A tryptophan on one of the target's strands is the landmark of this site, which also takes in nonpolar helix residues and a loop carrying an arginine. The target is (3R)-hydroxymyristoyl-ACP dehydratase from Syntrophus, and the binder is a 66-residue miniprotein.

Target sequence: MEIAVEELIPHRGRMALIEEILDVDDQSCTTAATVRESWPLFSGDAVDALVMIELVAQTACAGGSWKRRRDGEQAGGGWLVGIRNAEFYENRVPISTRLITRATSQYRLDDYHVFEGTVMNGSTNVCRVTIQALRNEQPEAGKGKLHGKE

Starting binder: MDLKYKKYSQKDIIKILVKKAKKYAEENGKEELFSIVDELGEKPKDEKPEWAISLLFKAIDFLQSQ

At the outset, the binder's N-terminal loop ran along target residues Ala86 to Tyr89. Its first helix met Leu50 and Ile83, and its third reached from the strand bearing Trp79 to Arg14. All structures and binding changes here were computed by a structure prediction model, and none was measured. Each mutant was compared with the parent sequence, meaning the best design up to that point.

## Mutant 1: K48R and Q64N

One would expect this mutant to bind far more weakly than the parent sequence. Binder Lys48 had no steady contact, while Gln64 hydrogen-bonded to the backbone of target Leu41 and Phe42. The model could not place the mutant reliably. A shorter asparagine might fall short of that backbone, though neither swap was tested alone.

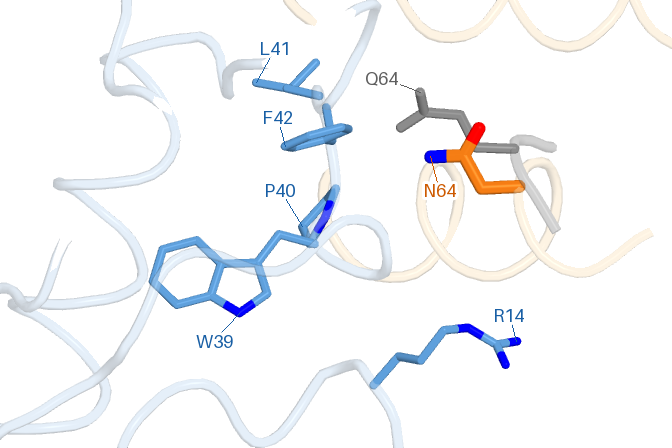
Q64N near target Pro40, Leu41 and Phe42, with the old side chain gray, the new one orange and target residues blue. The close-ups each come from a single predicted structure, whose polar contacts are dashed; a bond that most other predictions lack is treated as absent in the text.

## Mutant 2: K20L and D61T

These swaps seemed to hurt predicted binding badly. Binder Lys20 had formed a salt bridge with target Asp48, and binder Asp61 another with Arg14. Neutral replacements cannot keep those pairings, which may be why no convincing complex emerged.

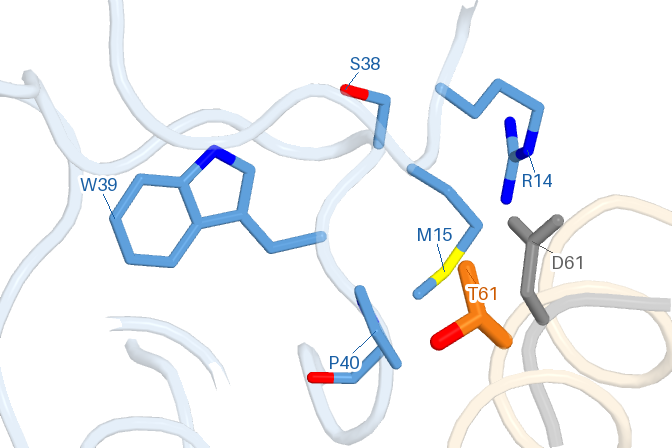
D61T near target Arg14 and Met15, with the mutant laid onto the parent's pose.

## Mutant 3: A52N

The A52N form was predicted to perform better than the parent sequence. Ala52, in the loop before the binder's third helix, had made no lasting contact. Asparagine rested against target Trp79 and hydrogen-bonded to the Leu80 backbone, and binder Ser54 gained a hydrogen bond to target Glu54. A small amide probably suited the polar backbone along this strand. A52N was carried forward.

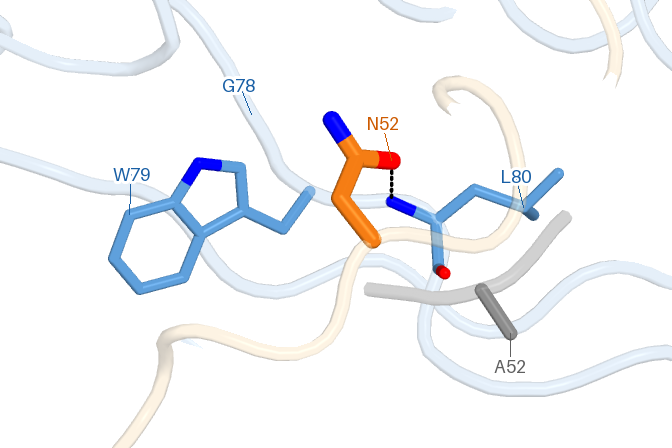
A52N beside target Trp79 and Leu80, with the old binder laid onto the new pose.

## Mutant 4: F57W

Per the model, binding after F57W moved sharply downward. Phe57, on the binder's third helix, had nestled against target Leu41, Leu50, Val51, Ile53 and Glu54. Tryptophan reached Pro40 but lost Ile53. Hydrogen bonds from binder Asn52 to Leu80, Ser54 to Glu54 and Gln64 to Phe42 gave way, although Ser54 and Gln64 found other backbone partners. The larger ring probably unsettled a snug fit.

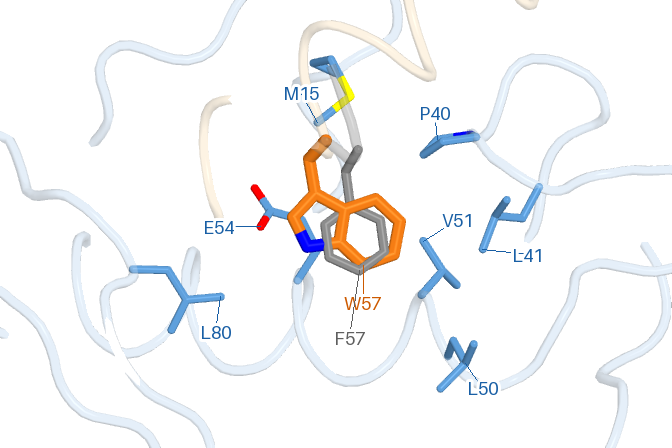
F57W among target Pro40, Leu41, Leu50, Val51 and Glu54.

## Mutant 5: L55A

L55A made for a worse predicted binder. Binder Leu55 had only grazed target Lys149, and alanine made no steady contact. Elsewhere, binder Asn52 lost its bond to Leu80, Ser54 switched from Glu54 to the Leu80 backbone, and Gln10 stopped packing against Ile83. Leucine may have helped seat the third helix, since its own contact hardly explained the loss.

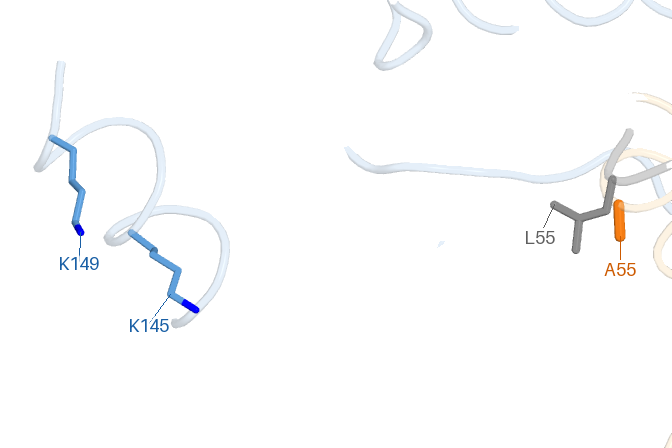
L55A near target Lys145 and Lys149.

## Mutant 6: K20F and K58G

Weaker binding than the parent's would be expected of this pair. Binder Phe20 still lay against target Leu41 and Asp48 but could not form the salt bridge, and Gly58 gave up lysine's contact with Glu150. The binder shifted, with Ser54 moving onto Trp79 and Leu80 while Asn52 lost its hydrogen bond. The missing charge pair or a helix loosened by glycine could have been responsible.

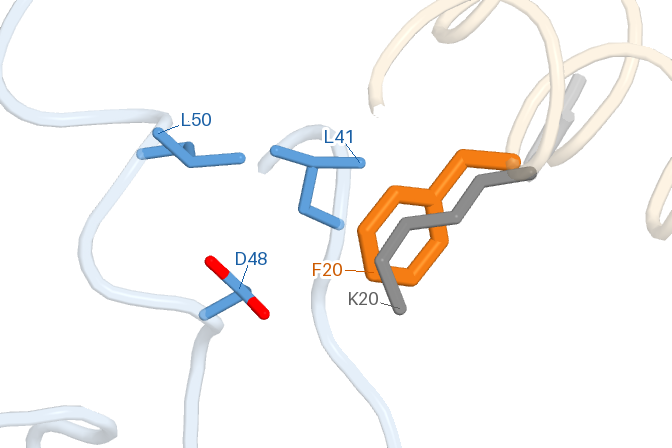
K20F beside target Leu41, Asp48 and Leu50.

## Mutant 7: F57E

F57E appeared to do serious harm to modelled binding, and the binder found no dependable placement. The swap put a carboxylate where phenylalanine had covered a largely nonpolar patch, next to the target's own acidic Glu54. Together with the tryptophan result, this suggested a spot selective for both size and nonpolar character.

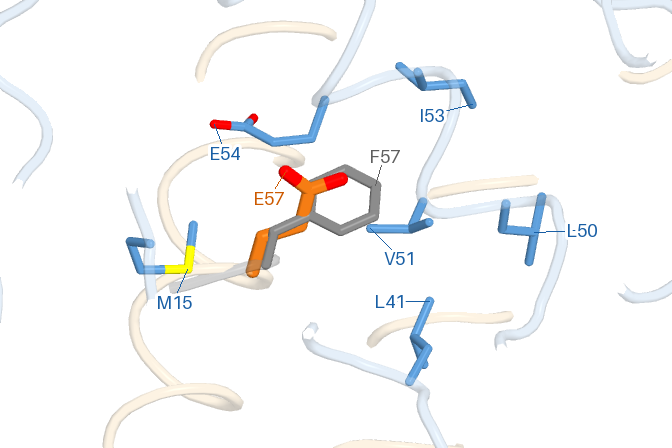
F57E near target Leu50, Val51, Ile53 and Glu54, with the mutant laid onto the parent's pose.

## Mutant 8: K6Q and Q10K

This form performed far worse than the parent sequence in the prediction. Binder Lys6 had paired backbone to backbone with target Phe88 and hydrogen-bonded to Asn91, whereas glutamine only brushed Ala86 to Phe88. Lys10 still touched Ile83, but bonded to the backbone of Val81 instead of Ile83. The binder moved, and its Asn52 and Ile53 lost their bonds to Leu80. Which swap drove this was unresolved.

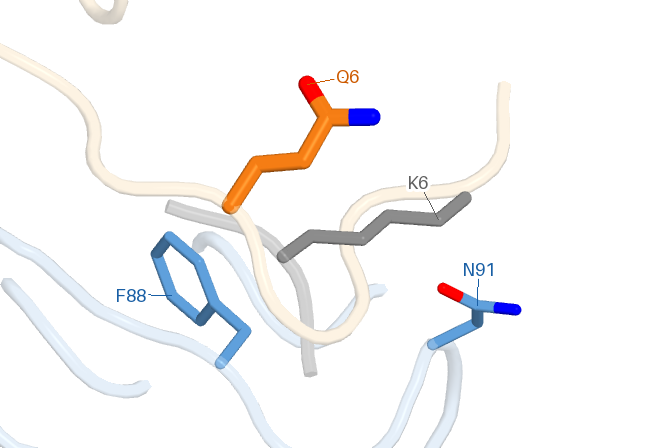
K6Q near target Phe88 and Asn91.

## Mutant 9: K7H and A59P

Computed binding fell steeply after these swaps, and the model settled on no trustworthy complex. Binder Lys7 had lain against target Glu87, an acid that a mostly neutral histidine would complement less well. Ala59 had no steady contact, but proline there could have disrupted the third helix.

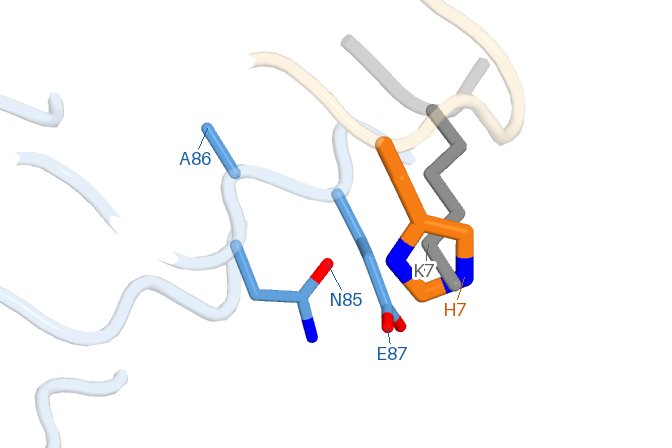
K7H near target Asn85, Ala86 and Glu87.

## Mutant 10: K6F and I60T

This pair made for a weaker binder in the model. Binder Phe6 kept the backbone bond to target Phe88 and packed against Phe88 and Asn91, but lacked lysine's hydrogen bond to Asn91. Thr60 touched Pro40 and Leu41 as isoleucine had, with less nonpolar surface to offer. Either cost might have outweighed the new packing, which included binder Leu17 against Leu50.

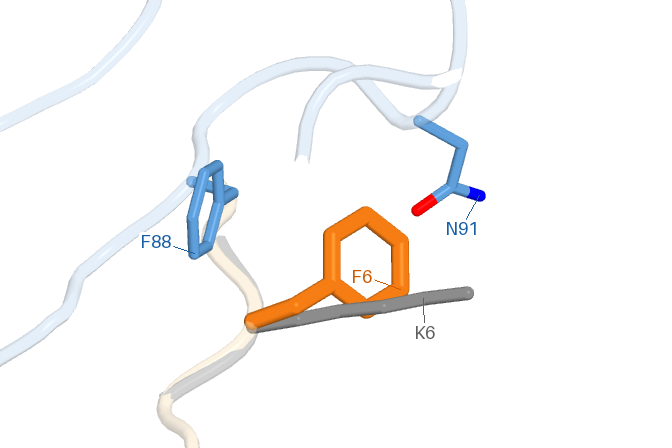
K6F beside target Phe88 and Asn91.

## Mutant 11: L3I and K58R

One would expect this mutant to bind more tightly than the parent sequence. Neither leucine nor isoleucine at binder position 3 made steady contact. Lys58 had touched target Glu150, while arginine only skimmed His11 and Met15. The contacts did not explain the gain, and neither swap could be credited alone. Both were carried forward.

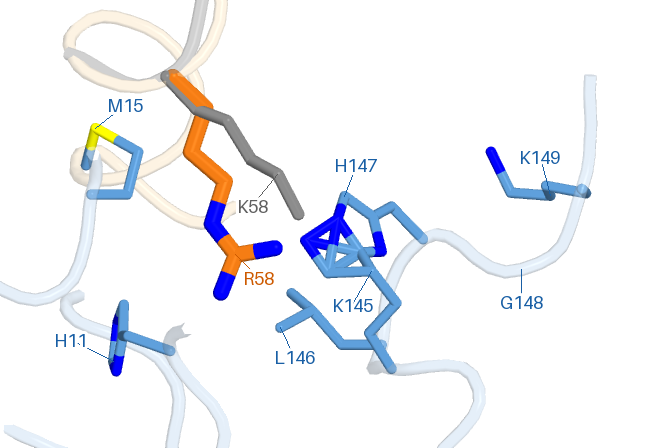
K58R near target His11, Met15 and Lys145 to Lys149.

## Mutant 12: Y8F and P44A

These swaps seemed very damaging to predicted binding. Binder Phe8 kept tyrosine's backbone bond to target Ala86 and its packing against Phe88, but lost Leu50. Position 44 made no steady contact either way. Binder Tyr5 gained a bond to Glu87, while Glu50 left Trp79 and Asn52 lost its bond to Leu80. Removing a proline may have loosened the loop holding those last two, though the missing hydroxyl could also have mattered.

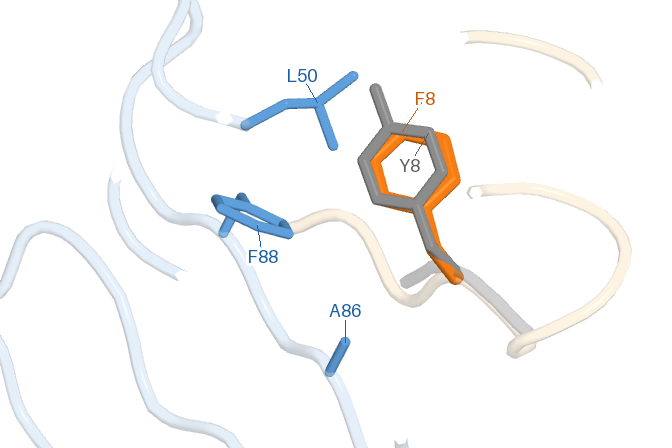
Y8F among target Leu50, Ala86 and Phe88.

## Mutant 13: Y5N and Q10H

In the model, this form performed worse than the parent sequence. Binder Tyr5 had rested on target Tyr89. Asparagine gave that up and took over the Phe88 backbone bond from Lys6, suggesting that the loop had slipped. His10 kept glutamine's contacts with Ile83 and added Gly82. Binder Asp2 and Ile3 gained contacts, but Ile16 left Leu50 and Glu50 left Trp79.

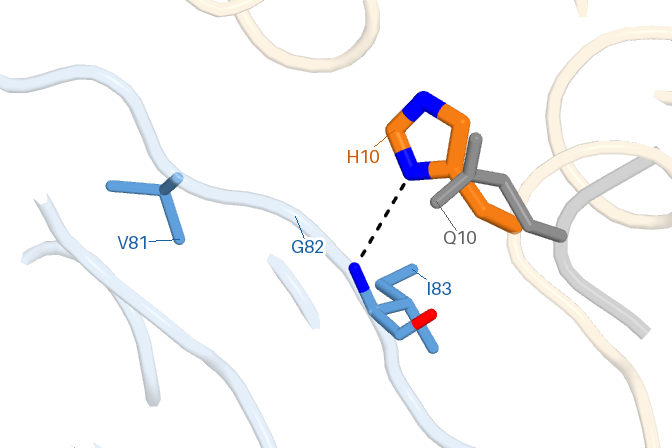
Q10H beside target Val81, Gly82 and Ile83.

## Mutant 14: Q10H and D61A

Per the model, binding dropped a long way after these swaps. Binder His10 held the bond to the target Ile83 backbone but packed against Gly82 instead of Ile83. Ala61 touched Arg14, Met15 and Pro40, without aspartate's salt bridge to Arg14. Either change could have contributed.

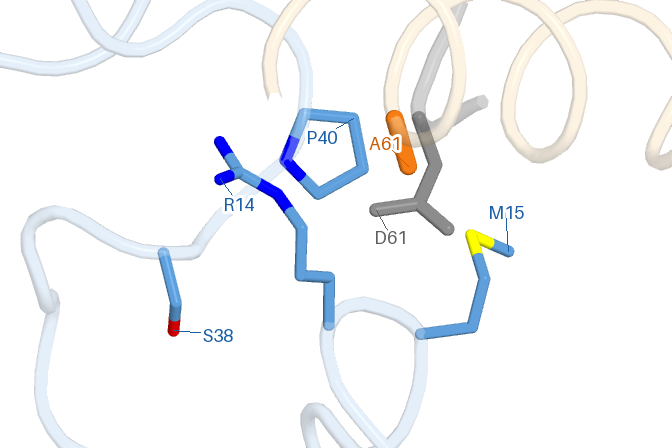
D61A near target Arg14, Met15 and Pro40.

## Mutant 15: Q10H

Q10H alone made for a much worse predicted binder. Histidine again kept the backbone bond while trading target Ile83 packing for Gly82. Binder Glu50 lost Trp79, Asn52 lost its bond to Leu80, and Ile53 lost Gly82. A rigid ring probably fitted this strand less well than flexible glutamine. The previous mutant's loss therefore could not be pinned on D61A, and the milder loss alongside Y5N may have reflected the rearranged loop.

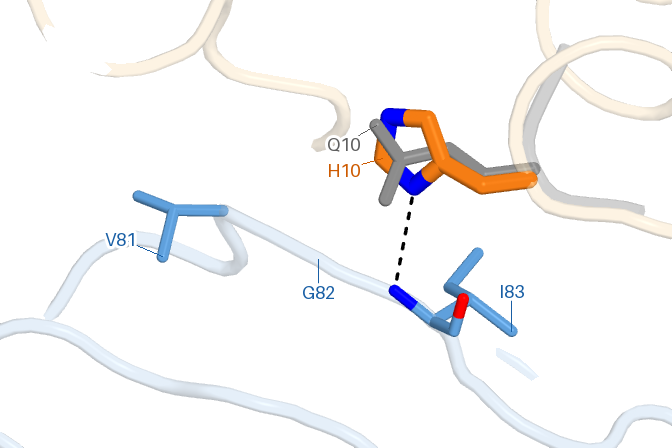
Q10H on its own, beside target Val81, Gly82 and Ile83.

## Mutant 16: P49K and S54T

This mutant would be expected to bind more weakly than the parent sequence. Binder Pro49 had rested against target Trp79, and lysine made no lasting contact. Thr54 bonded to the Leu80 backbone, where serine had bonded to Glu54. Binder Glu50 left Trp79, Asn52 lost its Leu80 bond and Phe57 left Leu41. A floppier loop or the added methyl group could explain this.

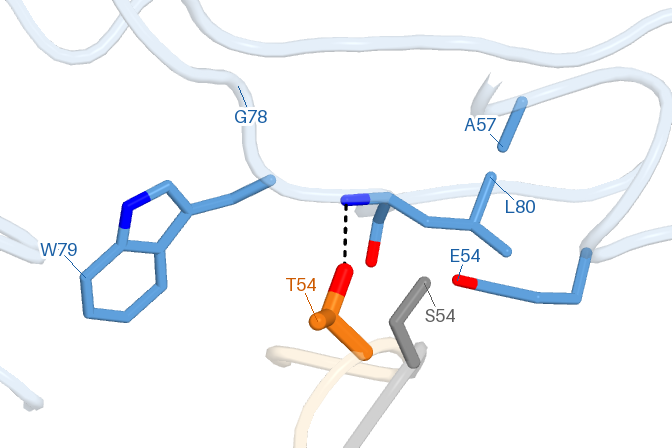
S54T near target Glu54, Trp79 and Leu80.

## What the predictions favor

The best design was mutant 11, carrying L3I, A52N and K58R. Its interface was modelled with confidence, and its predicted binding was far better than the starting binder's.

Final binder: MDIKYKKYSQKDIIKILVKKAKKYAEENGKEELFSIVDELGEKPKDEKPEWNISLLFRAIDFLQSQ

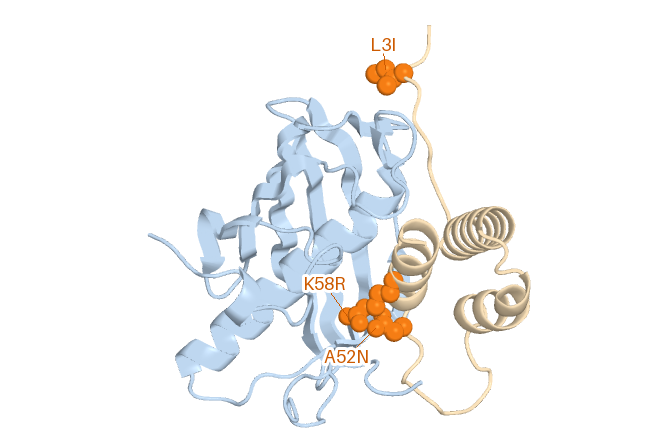
The final complex, with the target pale blue, the binder pale orange and side chains that differ from the start as orange spheres.

The predictions favored a nonpolar center, with binder Phe57 against target Leu50, Val51 and Ile53, flanked by binder Ile13, Ile16, Ile53 and Ile60. Around it they favored amides that reach target backbone, namely Asn52 to Leu80 and Gln10 to Ile83. The Asn52 bond vanished in many of the weaker mutants.

Other features were supported only by paired swaps. These included the salt bridges from binder Lys20 to Asp48 and Asp61 to Arg14, Gln64 at the Leu41 and Phe42 backbone, Ser54 at Glu54, and Pro49 against Trp79. The same went for backbone pairing of binder Lys6 and Tyr8 with Phe88 and Ala86.

The clearest things to avoid were a larger ring or an acid at binder position 57, histidine at 10, and trimming Leu55 to alanine. Mutants that put glycine or proline into the third helix, or took proline out of the loop before it, were also predicted to bind more weakly, though each carried a second swap.